A binder for this site on the C6 zinc finger protein of the Colletotrichum acutatum species complex had to cover aromatic and aliphatic side chains spread over several helices while accommodating the charged and polar groups among them. Burying nonpolar surface is generally favorable, but taking water from a polar group is costly unless another partner replaces it.

Target sequence: MVFFHGSRSIALASMALHTTTSLTHPVIGYTMGMLADRERTSKKQYLSTLLARIGETESNEHYETYLHAAEELEATFAVLAEFPESRDIFHGFLWISNVSDHRGDLIALIQGRNASQEALVVYTYFCKIIQRLPARWWSEKWVRGLKDGAFASLDEEHRAWVVELPSWT

Starting design, a 68-residue minibinder with two helices: SLEEKLKKLIEILEMLGGEIGEKIAKLIQSGDDEESKELLKEIRKLGKDIKKMLFMIAEAKEEIAKEQ

Computed backbone of the complex, before any changes:
């Protein structure tokens, strides 16, 4: 699991370098600033129920995908909880863009009848985090996605995995 | 102006965010294999477009910072 965290940080920096022709490009600096915030957070665990429940899926063939997405979400929440000035849409959009990639790929697990209950739990937590950010005109679509999609598609067992998010104050 | 450009880029990012959220909701509810494949393709393109917008927004923010 530590390998995924370190590998992902390197992958994000490498992706920024790959999409630009300069190591001093502003996008590289902005991306590294977001990663630096994640390194500055306390070691407190915020999404304990989610991480514990995903940990119980260790024998599942998709365990690494669930764990990766959940750990990235924990890191995202920790930054938002500890740094009020970083409560902006960029961390959320970075998360969703990374889990919708062919390589990484929680979104492939939530297709219709074959949807992974575990993947739907992680996505539900993401929608709850976005809902907590200051209200935006686009937030309704994420709330609609939560109500009409991910949470509604969970069975009784996995709905119990979705608990209230910790307070930021 | 750079500030007007930044505002437009952020509006586009937010529009893409709303769109990707809506398509993921549809993907979750889809019972049809061909519909799901097309939705997933669209979602992946939106994810790439969001990454590009994040790059452009960061570039615009730095340009503004240099002028101030």
């Amino acid at each position: 699991m530590v390998f995924f965290h370190g590998s992902r940080s390197i992958a994000l920096a490498s992706m920024a370098l790959h999409t630009t022709t300069s190591l001093t490009h502003p996008v590289i600096g902005y991306t590294m600033g977001m990663l630096a915030d994640r390194e500055r957070t306390s070691k407190k665990q915020y999404l304990s129920t989610l991480l514990a429940r995903i940990g119980e899926t260790e024998s599942n063939e998709h365990y690494e995908t669930y764990l990766h997405a959940a750990e990235e979400l924990e890191a995202t929440f920790a930054v938002l909880a500890e740094f009020p000035e970083s409560r902006d849409i960029f961390h959320g959009f970075l998360w969703i863009s990374n889990v919708s990639d062919h390589r990484g790929d929680l979104i492939a697990l939530i297709q219709g009848r074959n949807a992974s209950q575990e993947a739907l739990v992680v996505y539900t937590y993401f929608c709850k985090i976005i809902q907590r950010l200051p209200a935006r005109w686009w937030s309704e679509k994420w709330v609609r996605g939560l109500k009409d999609g991910a949470f509604a598609s969970l069975d009784e067992e996995h709905r119990a995995w979705v608990v209230e998010l910790p307070s930021w104050t | 102006s750079l500030e007007e450009k930044l505002k437009k880029l952020i509006e586009i990012l937010e529009m893409l965010g709303g769109e990707i959220g809506e398509k993921i909701a549809k993907l979750i509810q889809s019972g049809d294999d061909e519909e799901s494949k097309e939705l997933l393709k669209e979602i992946r393109k939106l994810g790439k477009d969001i990454k590009k917008m994040l790059f452009m927004i960061a570039e615009a923010k730095e340009e503004i910072a240099k002028e101030q």

All structures and outcomes below were computed from a structural model and remain unverified by experiment. Each step made one or two substitutions in the template, the best binder so far, and was judged against it.

## Step 1: K66R

K66R increased predicted affinity and entered the template. Neither lysine nor arginine kept a stable contact with the target from this position near the end of binder helix 2, so the contacts did not explain the gain.

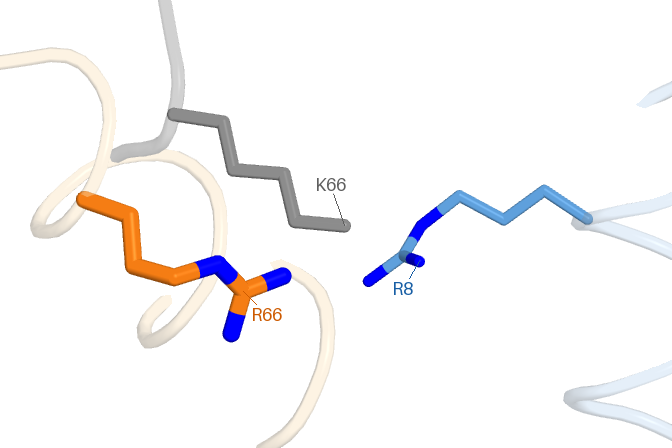
K66R is shown with target R8, with the old side chain in gray, the new one in orange and the target in blue. Throughout, dashed lines are the polar contacts of just the one model drawn; the discussion ignores those that don't recur across predictions.

## Step 2: G21A

Predicted affinity rose with G21A, in helix 1. Glycine had only grazed target W142, whereas alanine rested against both K141 and W142. The added methyl group probably filled a small space beside the tryptophan ring, and alanine's greater preference for helices may also have helped. The substitution was carried forward.

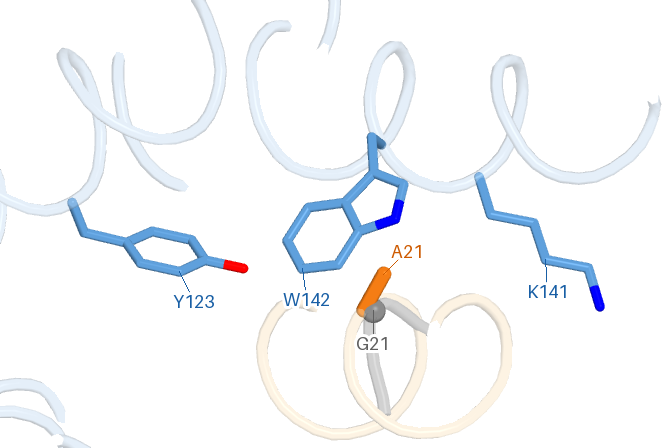
G21A is shown with target Y123, K141 and W142.

## Step 3: K61R

K61R left predicted affinity essentially unchanged, and the template kept its lysine. This helix 2 residue gave up contact with target F90 for a salt bridge to D88. The new charge pair may have been worth about as much as the packing it replaced.

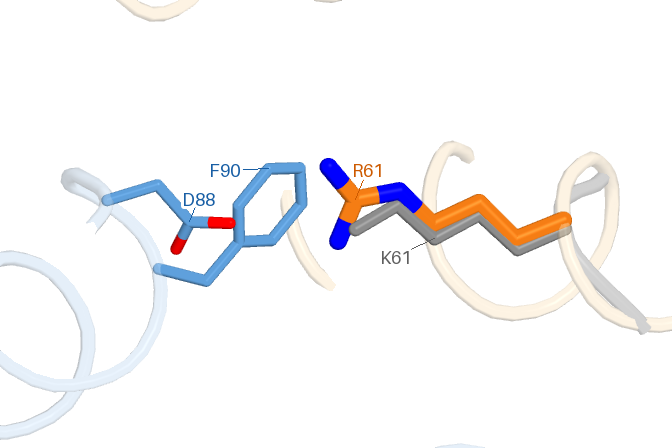
K61R is shown with target D88 and F90.

## Step 4: I24W and L54Y

Together, I24W and L54Y decreased predicted affinity sharply and were discarded. In helix 1, tryptophan retained the isoleucine's contacts with target I96 and Y123, reached I107, I110 and W142, and hydrogen-bonded to Y123. In helix 2, leucine had lain against target F90, F93 and L94, but tyrosine kept only F90. The binder also shifted, suggesting that the larger rings did not fit the original arrangement, although neither could be blamed alone.

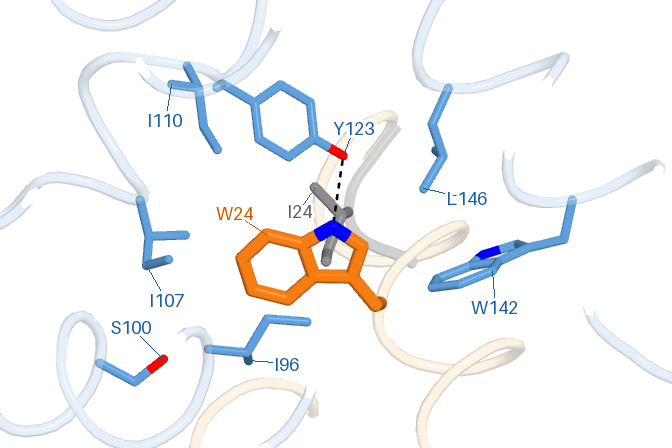
I24W is shown with target residues including I96, I107, I110, Y123 and W142.

## Step 5: A21N

A large decrease in predicted affinity followed A21N, so alanine stayed. Asparagine still touched target W142 and formed a hydrogen bond to Y123, but it lost K141, and binder I20 lost its own contact with W142. The hydrogen bond probably did not repay the cost of fitting a larger, polar group among aromatic side chains.

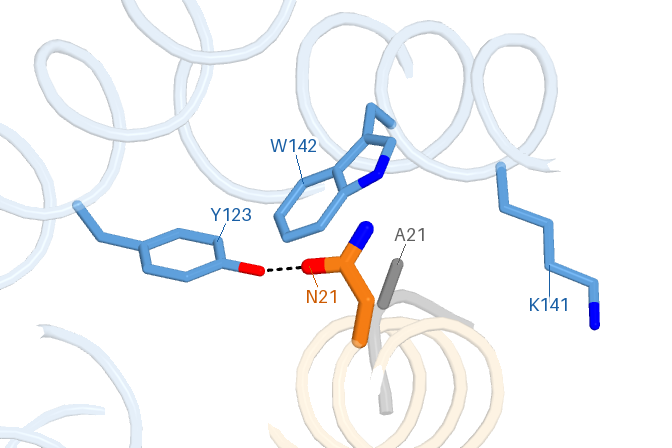
A21N is shown with target Y123, K141 and W142.

## Step 6: I28F

I28F, late in helix 1, greatly decreased predicted affinity and was rejected. Isoleucine had nestled among target I110, L120, Y123, G149 and A150, and phenylalanine lost I110 and Y123. The binder moved, and its Q29 no longer hydrogen-bonded to the backbone of target D148. Since both side chains are hydrophobic, the ring's size and shape were the likely problem.

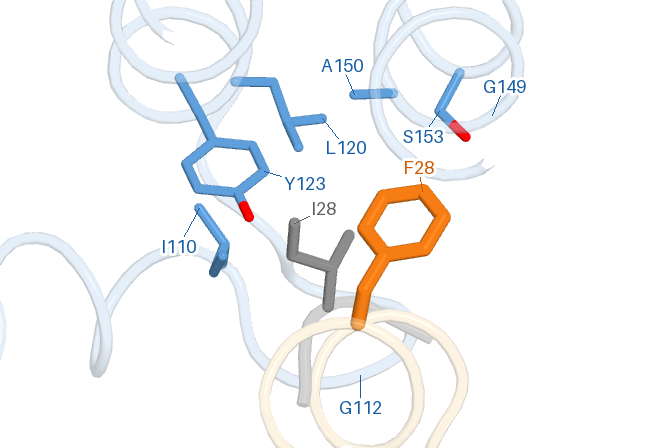
I28F is shown with target residues including I110, L120, Y123, G149 and A150.

## Step 7: A21F

With A21F, predicted affinity decreased, and the template again kept alanine. The ring retained target W142 and reached F93, F126 and W138, but lost K141. Nearby, binder L13, E14 and I20 lost contact with target I89, W137 and W142, respectively. Its bulk apparently disturbed the packing along helix 1, though a nonpolar ring may have suited these surroundings better than the more damaging asparagine.

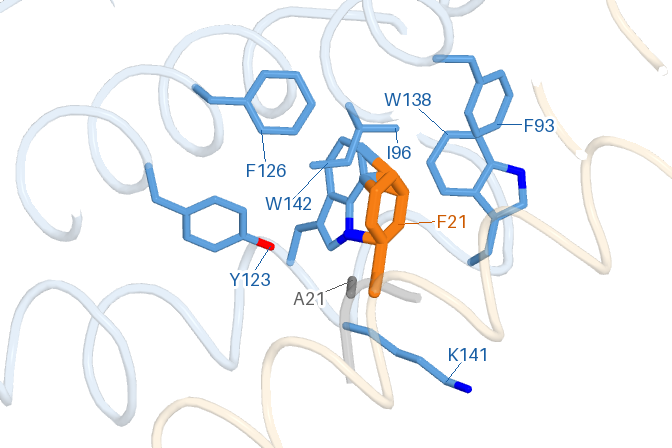
A21F is shown with target residues including F93, F126, W138, K141 and W142.

## Step 8: L27E and S30T

Predicted affinity fell steeply with L27E and S30T, and neither was kept. In the template, helix 1 residue L27 lay against target Q111 and shared a backbone hydrogen bond with G112, while binder loop residue S30 brushed target G112 and R113. The variant could not be placed reliably, so its contacts were unknown. A charge in place of leucine's nonpolar surface was a plausible cause, but its effect was not separated from that of S30T.

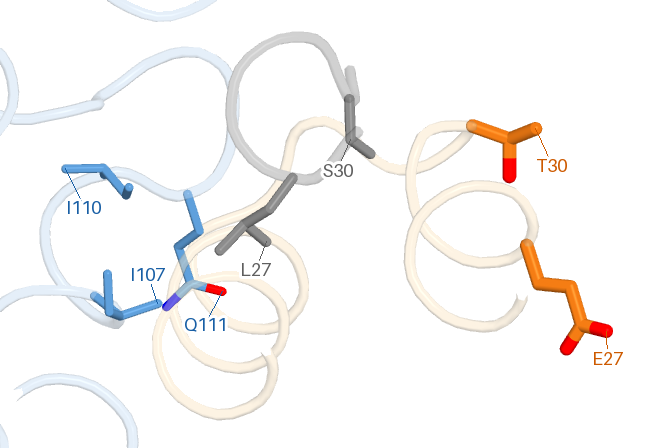
L27E and S30T are shown with target I107, I110 and Q111, with the variant overlaid on the template's pose.

## Step 9: I28L and K51L

Combining I28L with K51L produced a large decrease in predicted affinity, and the pair was dropped. Leucine at binder position 28 held target I110 and A150 but lost L120, Y123 and G149. In helix 2, K51 had contacted target S97, hydrogen-bonded to N98 and formed a salt bridge with D101; its replacement merely skimmed L94 and S97. The altered branching at 28, the missing polar interactions at 51, or both could have been responsible.

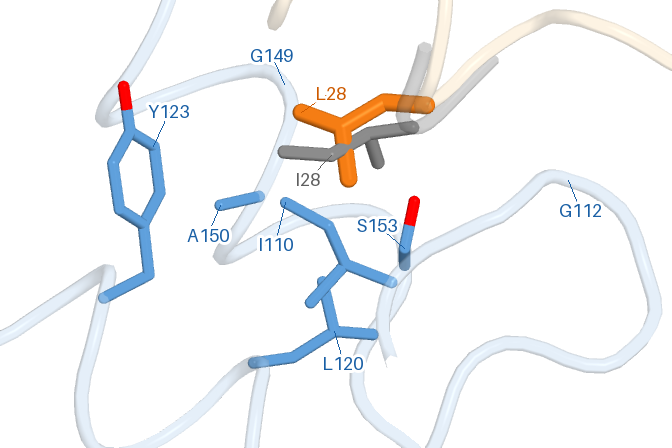
I28L is shown with target residues including I110, L120, Y123, G149 and A150.

## Step 10: E22D and A25L

The helix 1 substitutions E22D and A25L increased predicted affinity, and both joined the template. Aspartate preserved the glutamate's packing and salt bridge with target K141. Alanine had scarcely reached target G145, whereas leucine extended to R144 and D148, plausibly covering the nonpolar portions of their side chains. That was the clearer structural change, but this step did not establish which substitution supplied the gain.

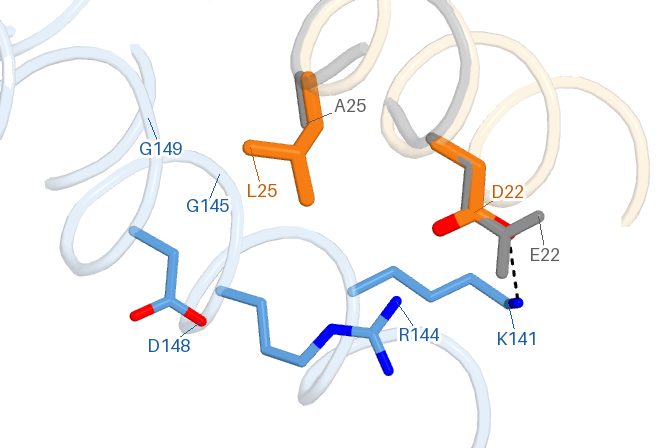
E22D and A25L are shown with target K141, R144, G145, D148 and G149.

## Step 11: L27I and K52I

Predicted affinity held about level with L27I and K52I, so the template stood. Isoleucine at binder position 27 reproduced the contact with target Q111 and the backbone hydrogen bond to G112, while position 52, in helix 2, had no persistent partner before or after. A salt bridge appeared between binder D33 and target R113 without evident net benefit.

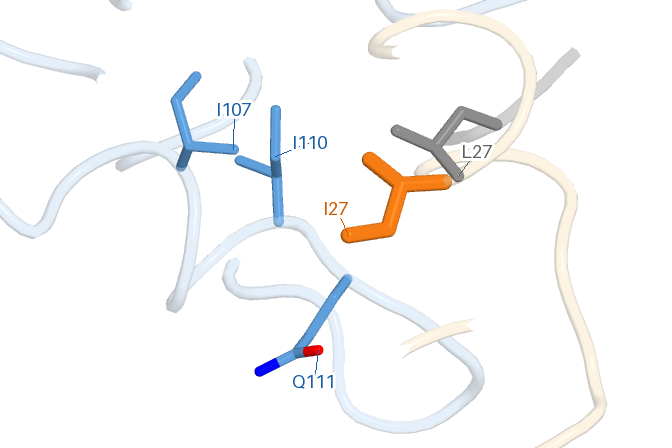
L27I is shown with target I107, I110 and Q111.

## Step 12: S36T and I43Y

S36T and I43Y, both in helix 2, strongly decreased predicted affinity and were set aside. Binder S36 had contacted target Q111, and binder I43 had rested on target I107. No trustworthy bound arrangement emerged for the variant. Crowding by the tyrosine ring or by threonine's extra methyl group was possible, but remained conjecture.

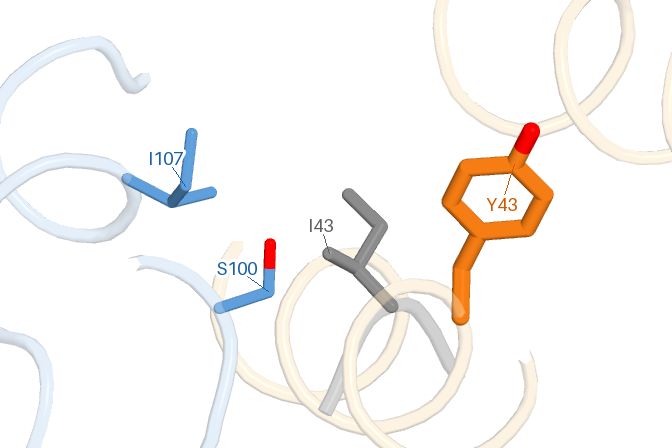
I43Y is shown with target S100 and I107, with the variant overlaid on the template's pose.

## Step 13: L25V

L25V lowered predicted affinity, and leucine was retained. Valine sat against target G145 but no longer reached R144 or D148. Because it was made alone, this substitution supported the inference that leucine's longer reach was useful at binder position 25.

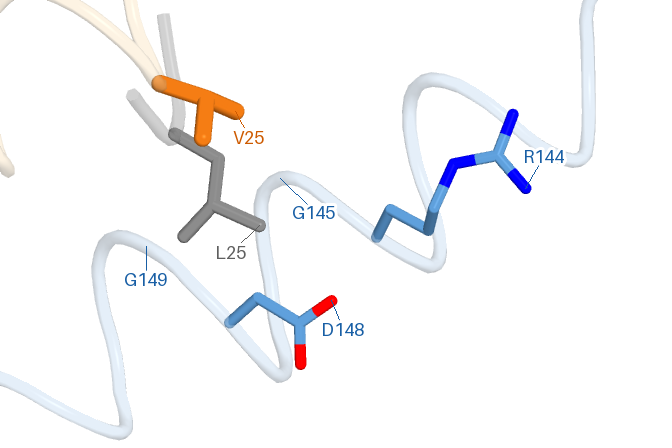
L25V is shown with target R144, G145, D148 and G149.

## Step 14: Q29Y and L40W

After Q29Y and L40W, predicted affinity decreased greatly, and neither was adopted. The hydrogen bond from binder position 29 moved from the backbone of target D148 to that of G145. In helix 2, tryptophan kept the leucine's contacts with target I107 and A108 and added packing and a hydrogen bond with D105. However, the binder shifted, and its L25 lost target R144 and D148. Accommodating one or both rings probably cost more than the new contacts returned.

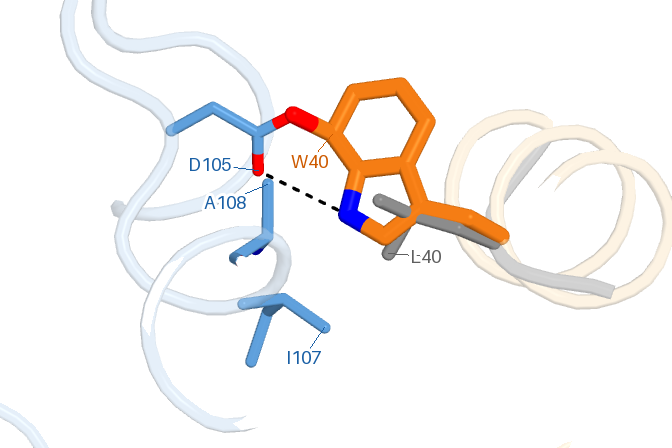
L40W is shown with target D105, I107 and A108, with the template overlaid on the variant's pose.

## Step 15: A21G and R44K

A21G with R44K decreased predicted affinity, leaving the template as it was. Glycine lost target K141 and kept only a marginal contact with W142, reversing the favorable change of step 2. In helix 2, arginine had leaned on target H102, whereas lysine only brushed S100. Binder F55 and A58 also lost contacts with the target loop at G29 and T31. The missing methyl group likely contributed, but the share due to R44K was unresolved.

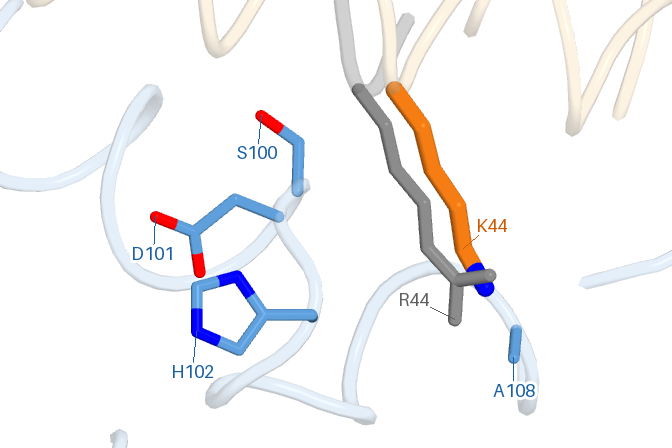
R44K is shown with target S100, D101, H102 and A108.

## Step 16: E14D and R44F

Predicted affinity declined with E14D and R44F, which were not kept. In helix 1, aspartate preserved the glutamate's salt bridge to target R136, its packing against W137 and W138, and its hydrogen bond to W138. Phenylalanine contacted target S100 and D101 instead of H102, and binder F55 and A58 lost the same loop contacts as in step 15. This recurrence hinted that R44 helped seat helix 2, although it was never changed alone.

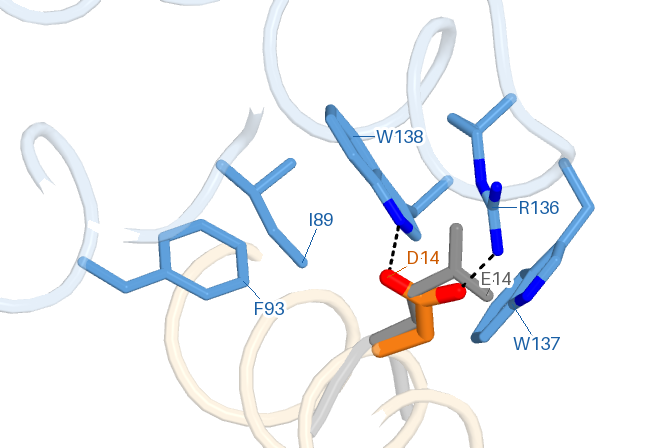
E14D is shown with target I89, F93, R136, W137 and W138.

## The resulting design

The best design was the template from step 10, carrying G21A, E22D, A25L and K66R. Its predicted affinity was far higher than that of the starting design, and its interface was modelled with confidence.

Final sequence: SLEEKLKKLIEILEMLGGEIADKILKLIQSGDDEESKELLKEIRKLGKDIKKMLFMIAEAKEEIAREQ

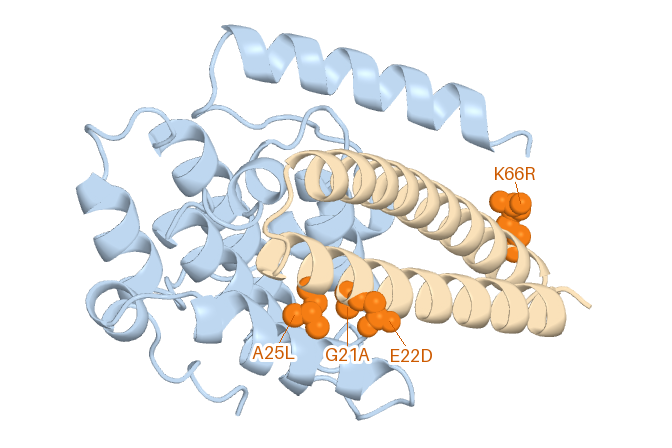
The whole final complex is shown with the target in pale blue, the binder in pale orange and the side chains that differ from the start as orange spheres.

## What the predictions favored

On binder helix 1, the predictions favored closely fitted nonpolar side chains, with the clearest evidence for alanine at 21 against target K141 and W142, leucine at 25 reaching R144 and D148, and isoleucine at 28 among I110, L120 and Y123. Acidic residues at binder positions 14 and 22 paired with target R136 and K141, and position 27 appeared to accept leucine or isoleucine.

On helix 2, the favored design placed aliphatic L40 and I43 against target I107, and L54 against target F90 and L94. Binder R44 met target H102, and binder K51 met target N98 and D101. Support for these five positions came only from paired substitutions. Arginine at binder position 66 was favored for no visible reason.

The predictions argued against glycine, asparagine or phenylalanine at 21, valine at 25 and phenylalanine at 28, and more tentatively against an acid at 27 or loss of the charge at 51. Every variant that introduced an aromatic ring at the interface had lower predicted affinity, even when the ring gained contacts, so preserving the fit of both helices appeared to matter more than enlarging any one side chain.